The target was a DUF2383 domain-containing protein. Its binding site was largely helical, combining a nonpolar patch, several glutamates and a loop near the N-terminus.

Target sequence: MSILRDEYGAALAGIHAHGLELIERYQDLIDQEVVSAPTESLLRRAIEARTAMLGRVEAMERARGELPQAGNQERALLKAISDWVQSRVNSEATLVQRLMEAEAQWRSEVNEAADLDWSDDEQDVLSQLVIHSDRFVEELRFLQSSL

Starting binder sequence: SLSRRFRRYAREFKRALEELRRRSGGDDERRAIAFEAFRAFRRLRLYLPPDAQSEDVYRILSLLASAIISDSPRLSDEEIDEIERIFDRLFDDA

The binder was a 94-residue, four-helix minibinder. Its second and third helices covered the target's nonpolar Leu77, Leu78, Ile81 and Trp84, while its arginines paired with target Glu21, Glu74 and Glu112. All structures and outcomes here were computed, and none was measured. Each variant was compared with the template, the best design up to that point.

The first variant, with tyrosine in place of Arg45 and leucine in place of Ala65, was a poorer predicted binder than the starting design. On the second helix, Tyr45 kept a hydrogen bond to target Glu74 but could not reproduce the arginine's salt bridge. On the third, Leu65 met target Leu77 and Ile81, as alanine had. Either the lost charge or the added bulk could have been responsible.

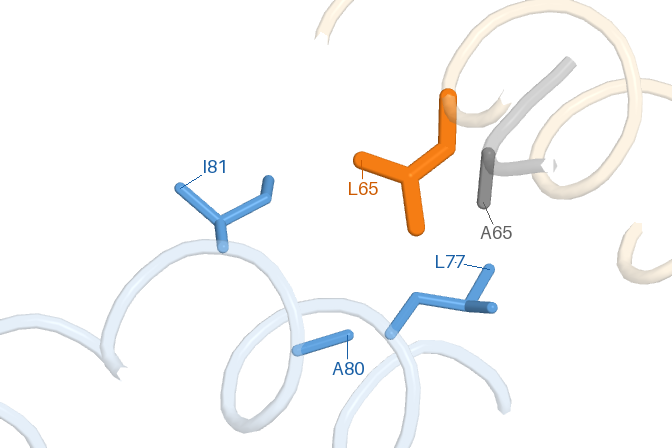
Leucine (orange) in place of binder Ala65 (gray), with target Leu77, Ala80 and Ile81 (blue). Dashes in these pictures mark polar contacts in a single prediction; the text follows the consensus of the predictions, so the two can differ.

Lysine in place of Leu61, on the third helix, also gave a poorer predicted binder. The leucine had rested against target Glu74, and the lysine added a salt bridge to it, but binder Arg45 lost its own bridge to that glutamate. The new charge may have displaced an existing partner.

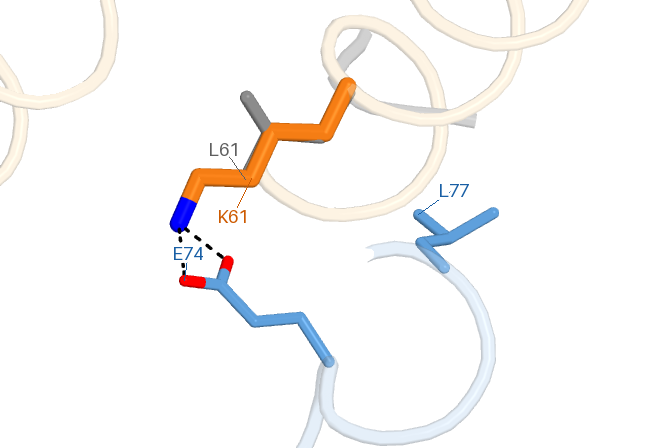
Lysine in place of binder Leu61, with target Glu74 and Leu77.

With glycine in place of Phe6 and asparagine in place of Leu46, the design was a better predicted binder and became the template. Position 6, on the first helix, only grazed target Glu7 in either form. Asn46, on the second, preserved the leucine's backbone hydrogen bond to target Arg5 and its contacts with target Ala10, Ala13 and Gly14. Binder Leu48 gained a backbone hydrogen bond to target Arg5, and binder Leu2 replaced Ala94 against target Leu4. A closer fit to the target's N-terminal loop may have helped, but neither swap could be credited alone.

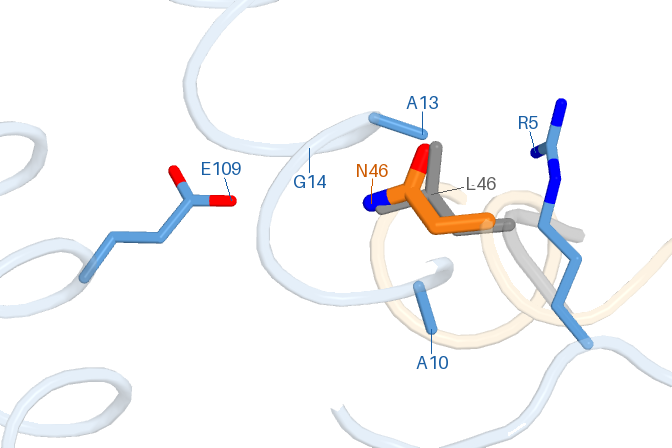
Asparagine in place of binder Leu46, with target Arg5, Ala10, Ala13 and Gly14.

Phenylalanine in place of Leu61 made a comparable predicted binder and was not retained. The ring lay against target Glu74 as leucine had. Binder Ser54 gained a backbone hydrogen bond to target Gln73, while binder Ser62 lost contact with target Leu77. Position 61 appeared to tolerate a larger nonpolar group more readily than a positive charge.

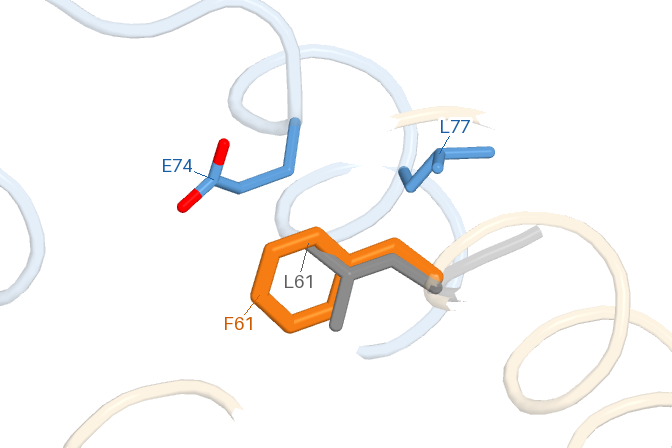
Phenylalanine in place of binder Leu61, with target Glu74 and Leu77.

Alanine in place of Leu2, in the binder's N-terminal loop, yielded a better predicted binder, which was carried forward as the template. The leucine's contact with target Leu4 disappeared, as did the backbone bond between binder Leu48 and target Arg5, while binder Arg42 gained a hydrogen bond to target Asn72. The local contacts did not explain the gain, although the shorter side chain may have let the binder settle differently.

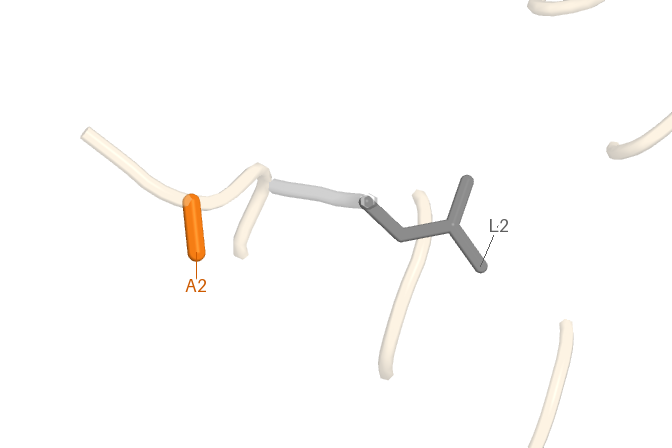
Alanine in place of binder Leu2, with the old binder overlaid on the new pose and no target residue near enough to draw.

Serine in place of Arg42 produced a far poorer predicted binder. From the second helix, the arginine had formed salt bridges with target Glu21 and Glu74, hydrogen-bonded to target Asn72 and leaned on target Leu78. Serine maintained none of these contacts, probably because spanning the glutamates required both length and positive charge.

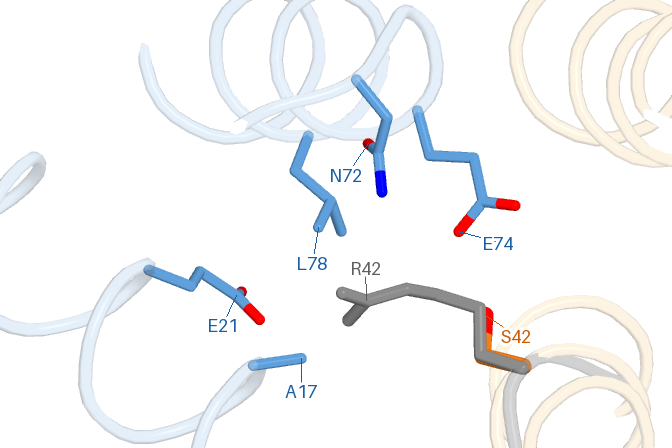
Serine in place of binder Arg42, with target Glu21, Asn72, Glu74 and Leu78.

The variant with tyrosine in place of Arg31 was a poorer predicted binder. Both side chains reached from the second helix to lie against target Trp84, so the contacts left the decline unexplained. An aromatic partner for the tryptophan brought no advantage in this case.

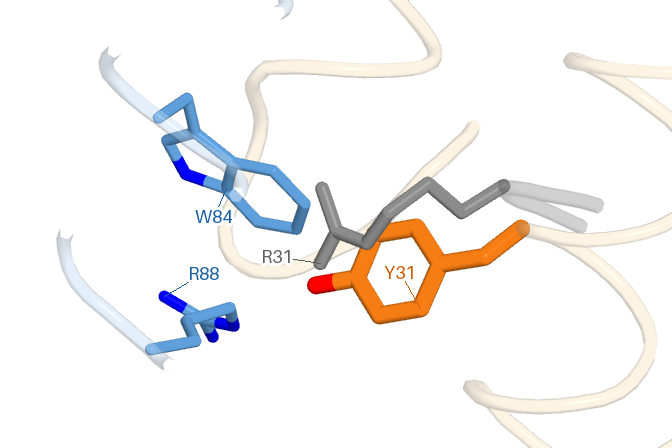
Tyrosine in place of binder Arg31, with target Trp84 and Arg88.

Methionine in place of Phe35, combined with serine in place of Arg42, gave a poorer predicted binder. The arginine's network was again lost, and the flexible methionine, also on the second helix, only brushed target Ile81, where the ring had rested. The decline was smaller than with Ser42 alone, for reasons the contacts did not reveal.

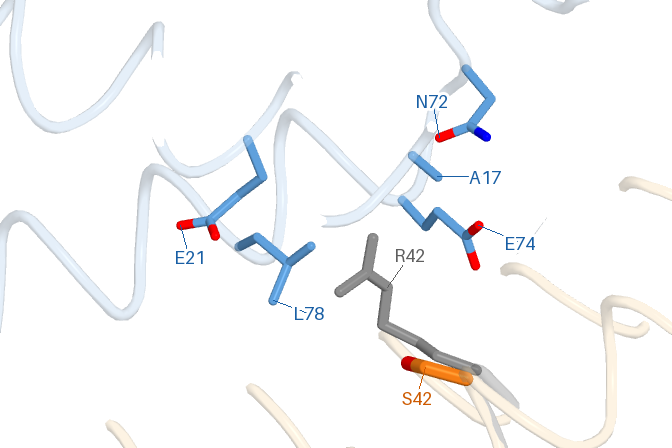
Serine in place of binder Arg42 in the double swap, with target Glu21, Asn72, Glu74 and Leu78.

A variant carrying tyrosine in place of Pro49 and methionine in place of Ser54 was a poorer predicted binder. In the loop before the third helix, proline had scarcely reached the target, whereas tyrosine contacted target Ile3, Leu4 and Arg5 and hydrogen-bonded to target Glu66. Met54 touched target Gln73 but lacked the serine's backbone hydrogen bond, and binder Arg42 lost its bond to target Asn72. These losses, or the loss of proline's rigidity, may have outweighed the wider contact.

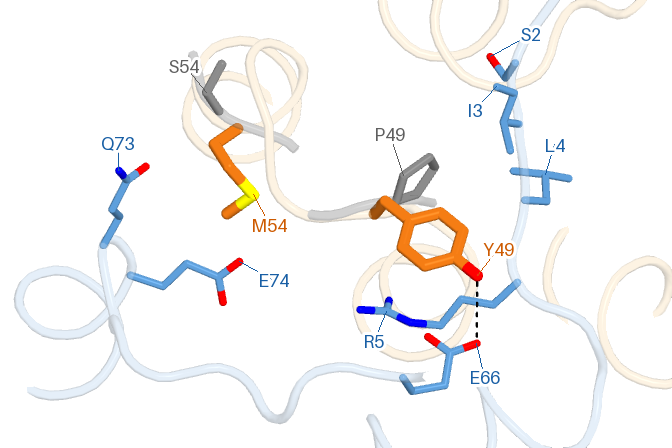
Tyrosine in place of binder Pro49 and methionine in place of Ser54, with target Ile3, Leu4, Arg5, Glu66 and Gln73.

Arginine in place of Glu19 and proline in place of Ser54 together made a far poorer predicted binder. Position 19, on the first helix, had no lasting target contact in either form. Pro54 lost the backbone hydrogen bond to target Gln73, and binder Asn46 lost its own to target Arg5. Proline lacks an amide hydrogen and may have distorted the third helix, although the charge reversal could also have contributed.

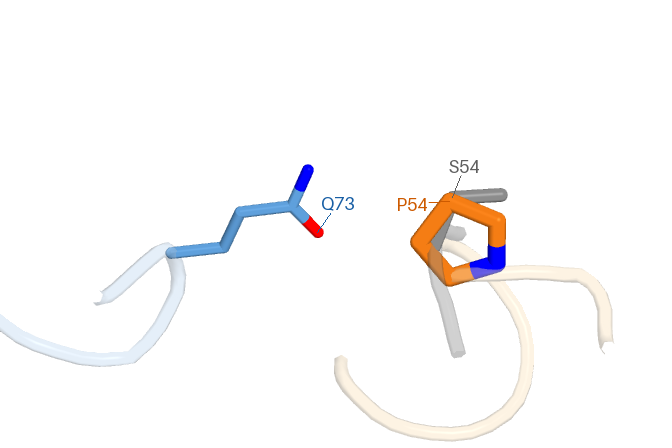
Proline in place of binder Ser54, with target Gln73.

With lysine in place of binder Arg5, on the first helix, the variant was a poorer predicted binder. The arginine had formed a salt bridge with target Glu7 and touched target Leu116. Lysine turned instead to target Glu112, hydrogen-bonding to its backbone. Because the charge was conserved, arginine's reach and broad guanidinium group probably mattered.

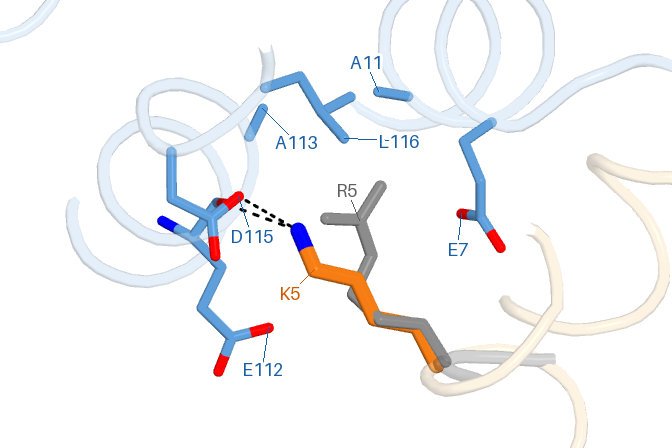
Lysine in place of binder Arg5, with target Glu7, Glu112 and Leu116.

Glutamine in place of Arg8, a turn further along that helix, likewise gave a poorer predicted binder. The salt bridge to target Glu112 vanished, and the neutral glutamine found no stable partner. Binder Arg43 paired with that glutamate instead, apparently without making up the loss, and binder Arg42 lost its bond to target Asn72.

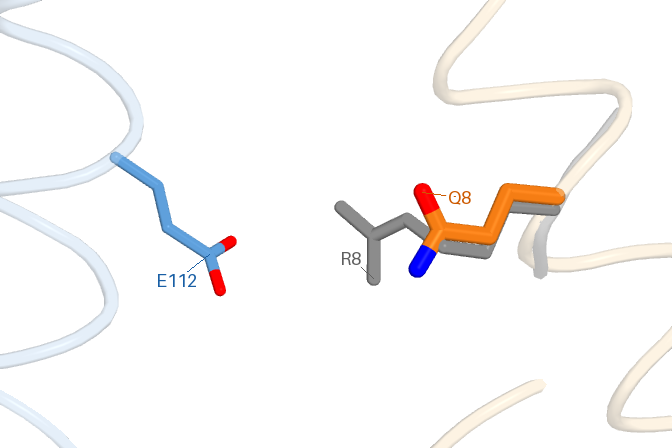
Glutamine in place of binder Arg8, with target Glu112.

Glutamine in place of Ser3, together with asparagine in place of Phe38, resulted in a far poorer predicted binder. In the binder's N-terminal loop, position 3 gave up its hydrogen bond to target Glu7. On the second helix, Phe38 had covered target Leu78 and Ile81, whereas the small, polar asparagine hardly reached the latter. Binder Arg42 also lost its links to target Asn72 and Glu74. Uncovering the nonpolar patch was a plausible cause, but neither swap was tested separately.

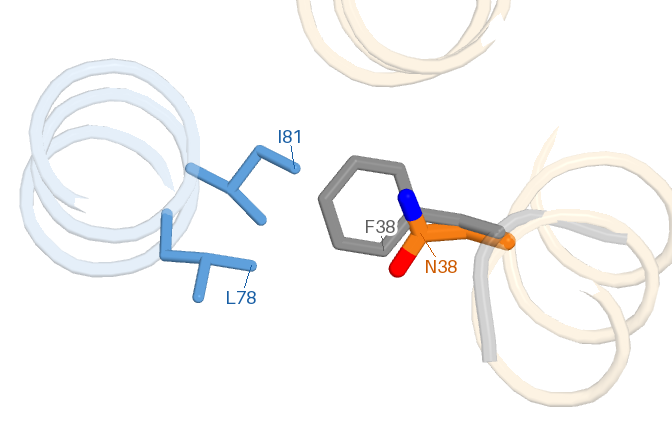
Asparagine in place of binder Phe38, with target Leu78 and Ile81.

On the third helix, serine in place of Gln53 and histidine in place of Tyr58 made a poorer predicted binder. Position 53 lost only glancing contacts with target Arg5 and Gln73. Tyr58 had spanned target Glu74 and Leu77, while histidine retained only the leucine. The smaller ring may have covered this surface less well, though its effect was not isolated.

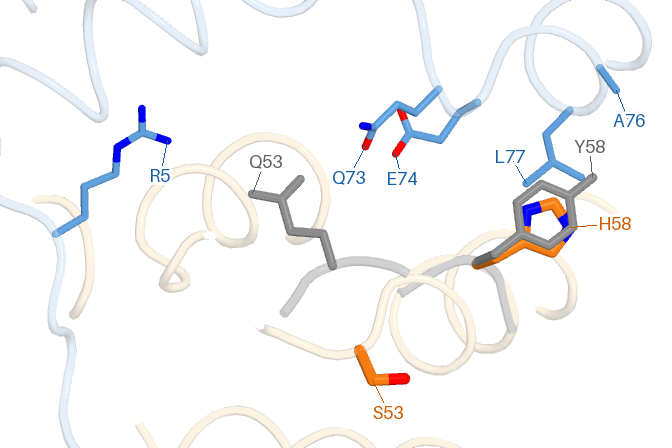
Histidine in place of binder Tyr58 and serine in place of Gln53, with target Arg5, Gln73, Glu74 and Leu77.

The variant with tyrosine in place of Arg45 and asparagine in place of Tyr58 was a far poorer predicted binder. Tyr45 again exchanged the salt bridge with target Glu74 for a hydrogen bond and surface contact. Asn58 touched target Gln73 instead of Glu74 and Leu77. Both swaps altered the surroundings of the same glutamate, so their costs may have compounded.

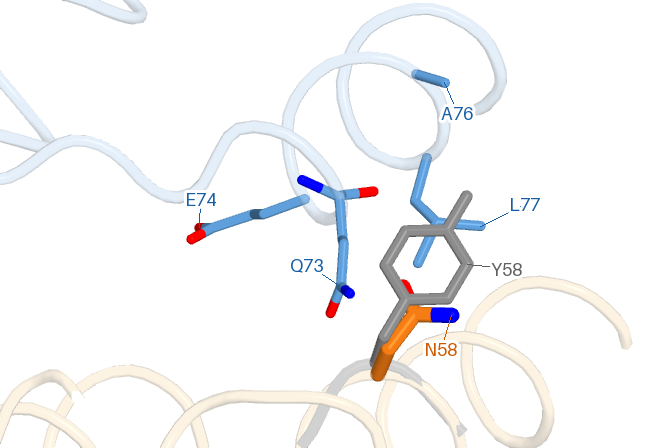
Asparagine in place of binder Tyr58, with target Gln73, Glu74, Ala76 and Leu77.

The best design overall carried alanine in place of Leu2, glycine in place of Phe6 and asparagine in place of Leu46. It was a better predicted binder than the starting design, and its interface was modelled with confidence.

Final binder sequence: SASRRGRRYAREFKRALEELRRRSGGDDERRAIAFEAFRAFRRLRNYLPPDAQSEDVYRILSLLASAIISDSPRLSDEEIDEIERIFDRLFDDA

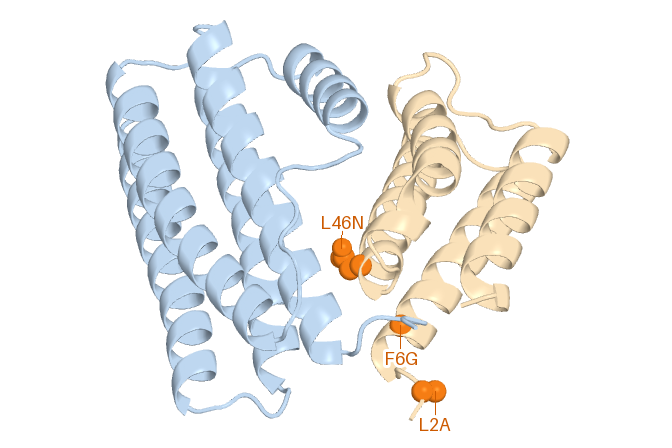
The final complex, with the target in pale blue, the binder in pale orange and the changed side chains as orange spheres.

Against this target, the predictions favored binder arginines facing the target's glutamates: Arg42 with Glu21 and Glu74 above all, then Arg5 with Glu7, Arg8 with Glu112 and, less certainly, Arg45 with Glu74. Paired swaps suggested keeping large aromatic side chains at binder positions 38 and 58, over target Leu77, Leu78 and Ile81. Binder position 61 accepted leucine or phenylalanine, and position 31 did better with arginine than tyrosine. Near the target's N-terminal loop, the predictions favored a small binder residue at position 2 and the combination of Gly6 and Asn46, with binder Asn46 and Tyr47 keeping their backbone bonds to target Arg5. They disfavored replacing the interface arginines, adding a competing lysine at position 61 and, in the combinations tried, putting proline or methionine at position 54.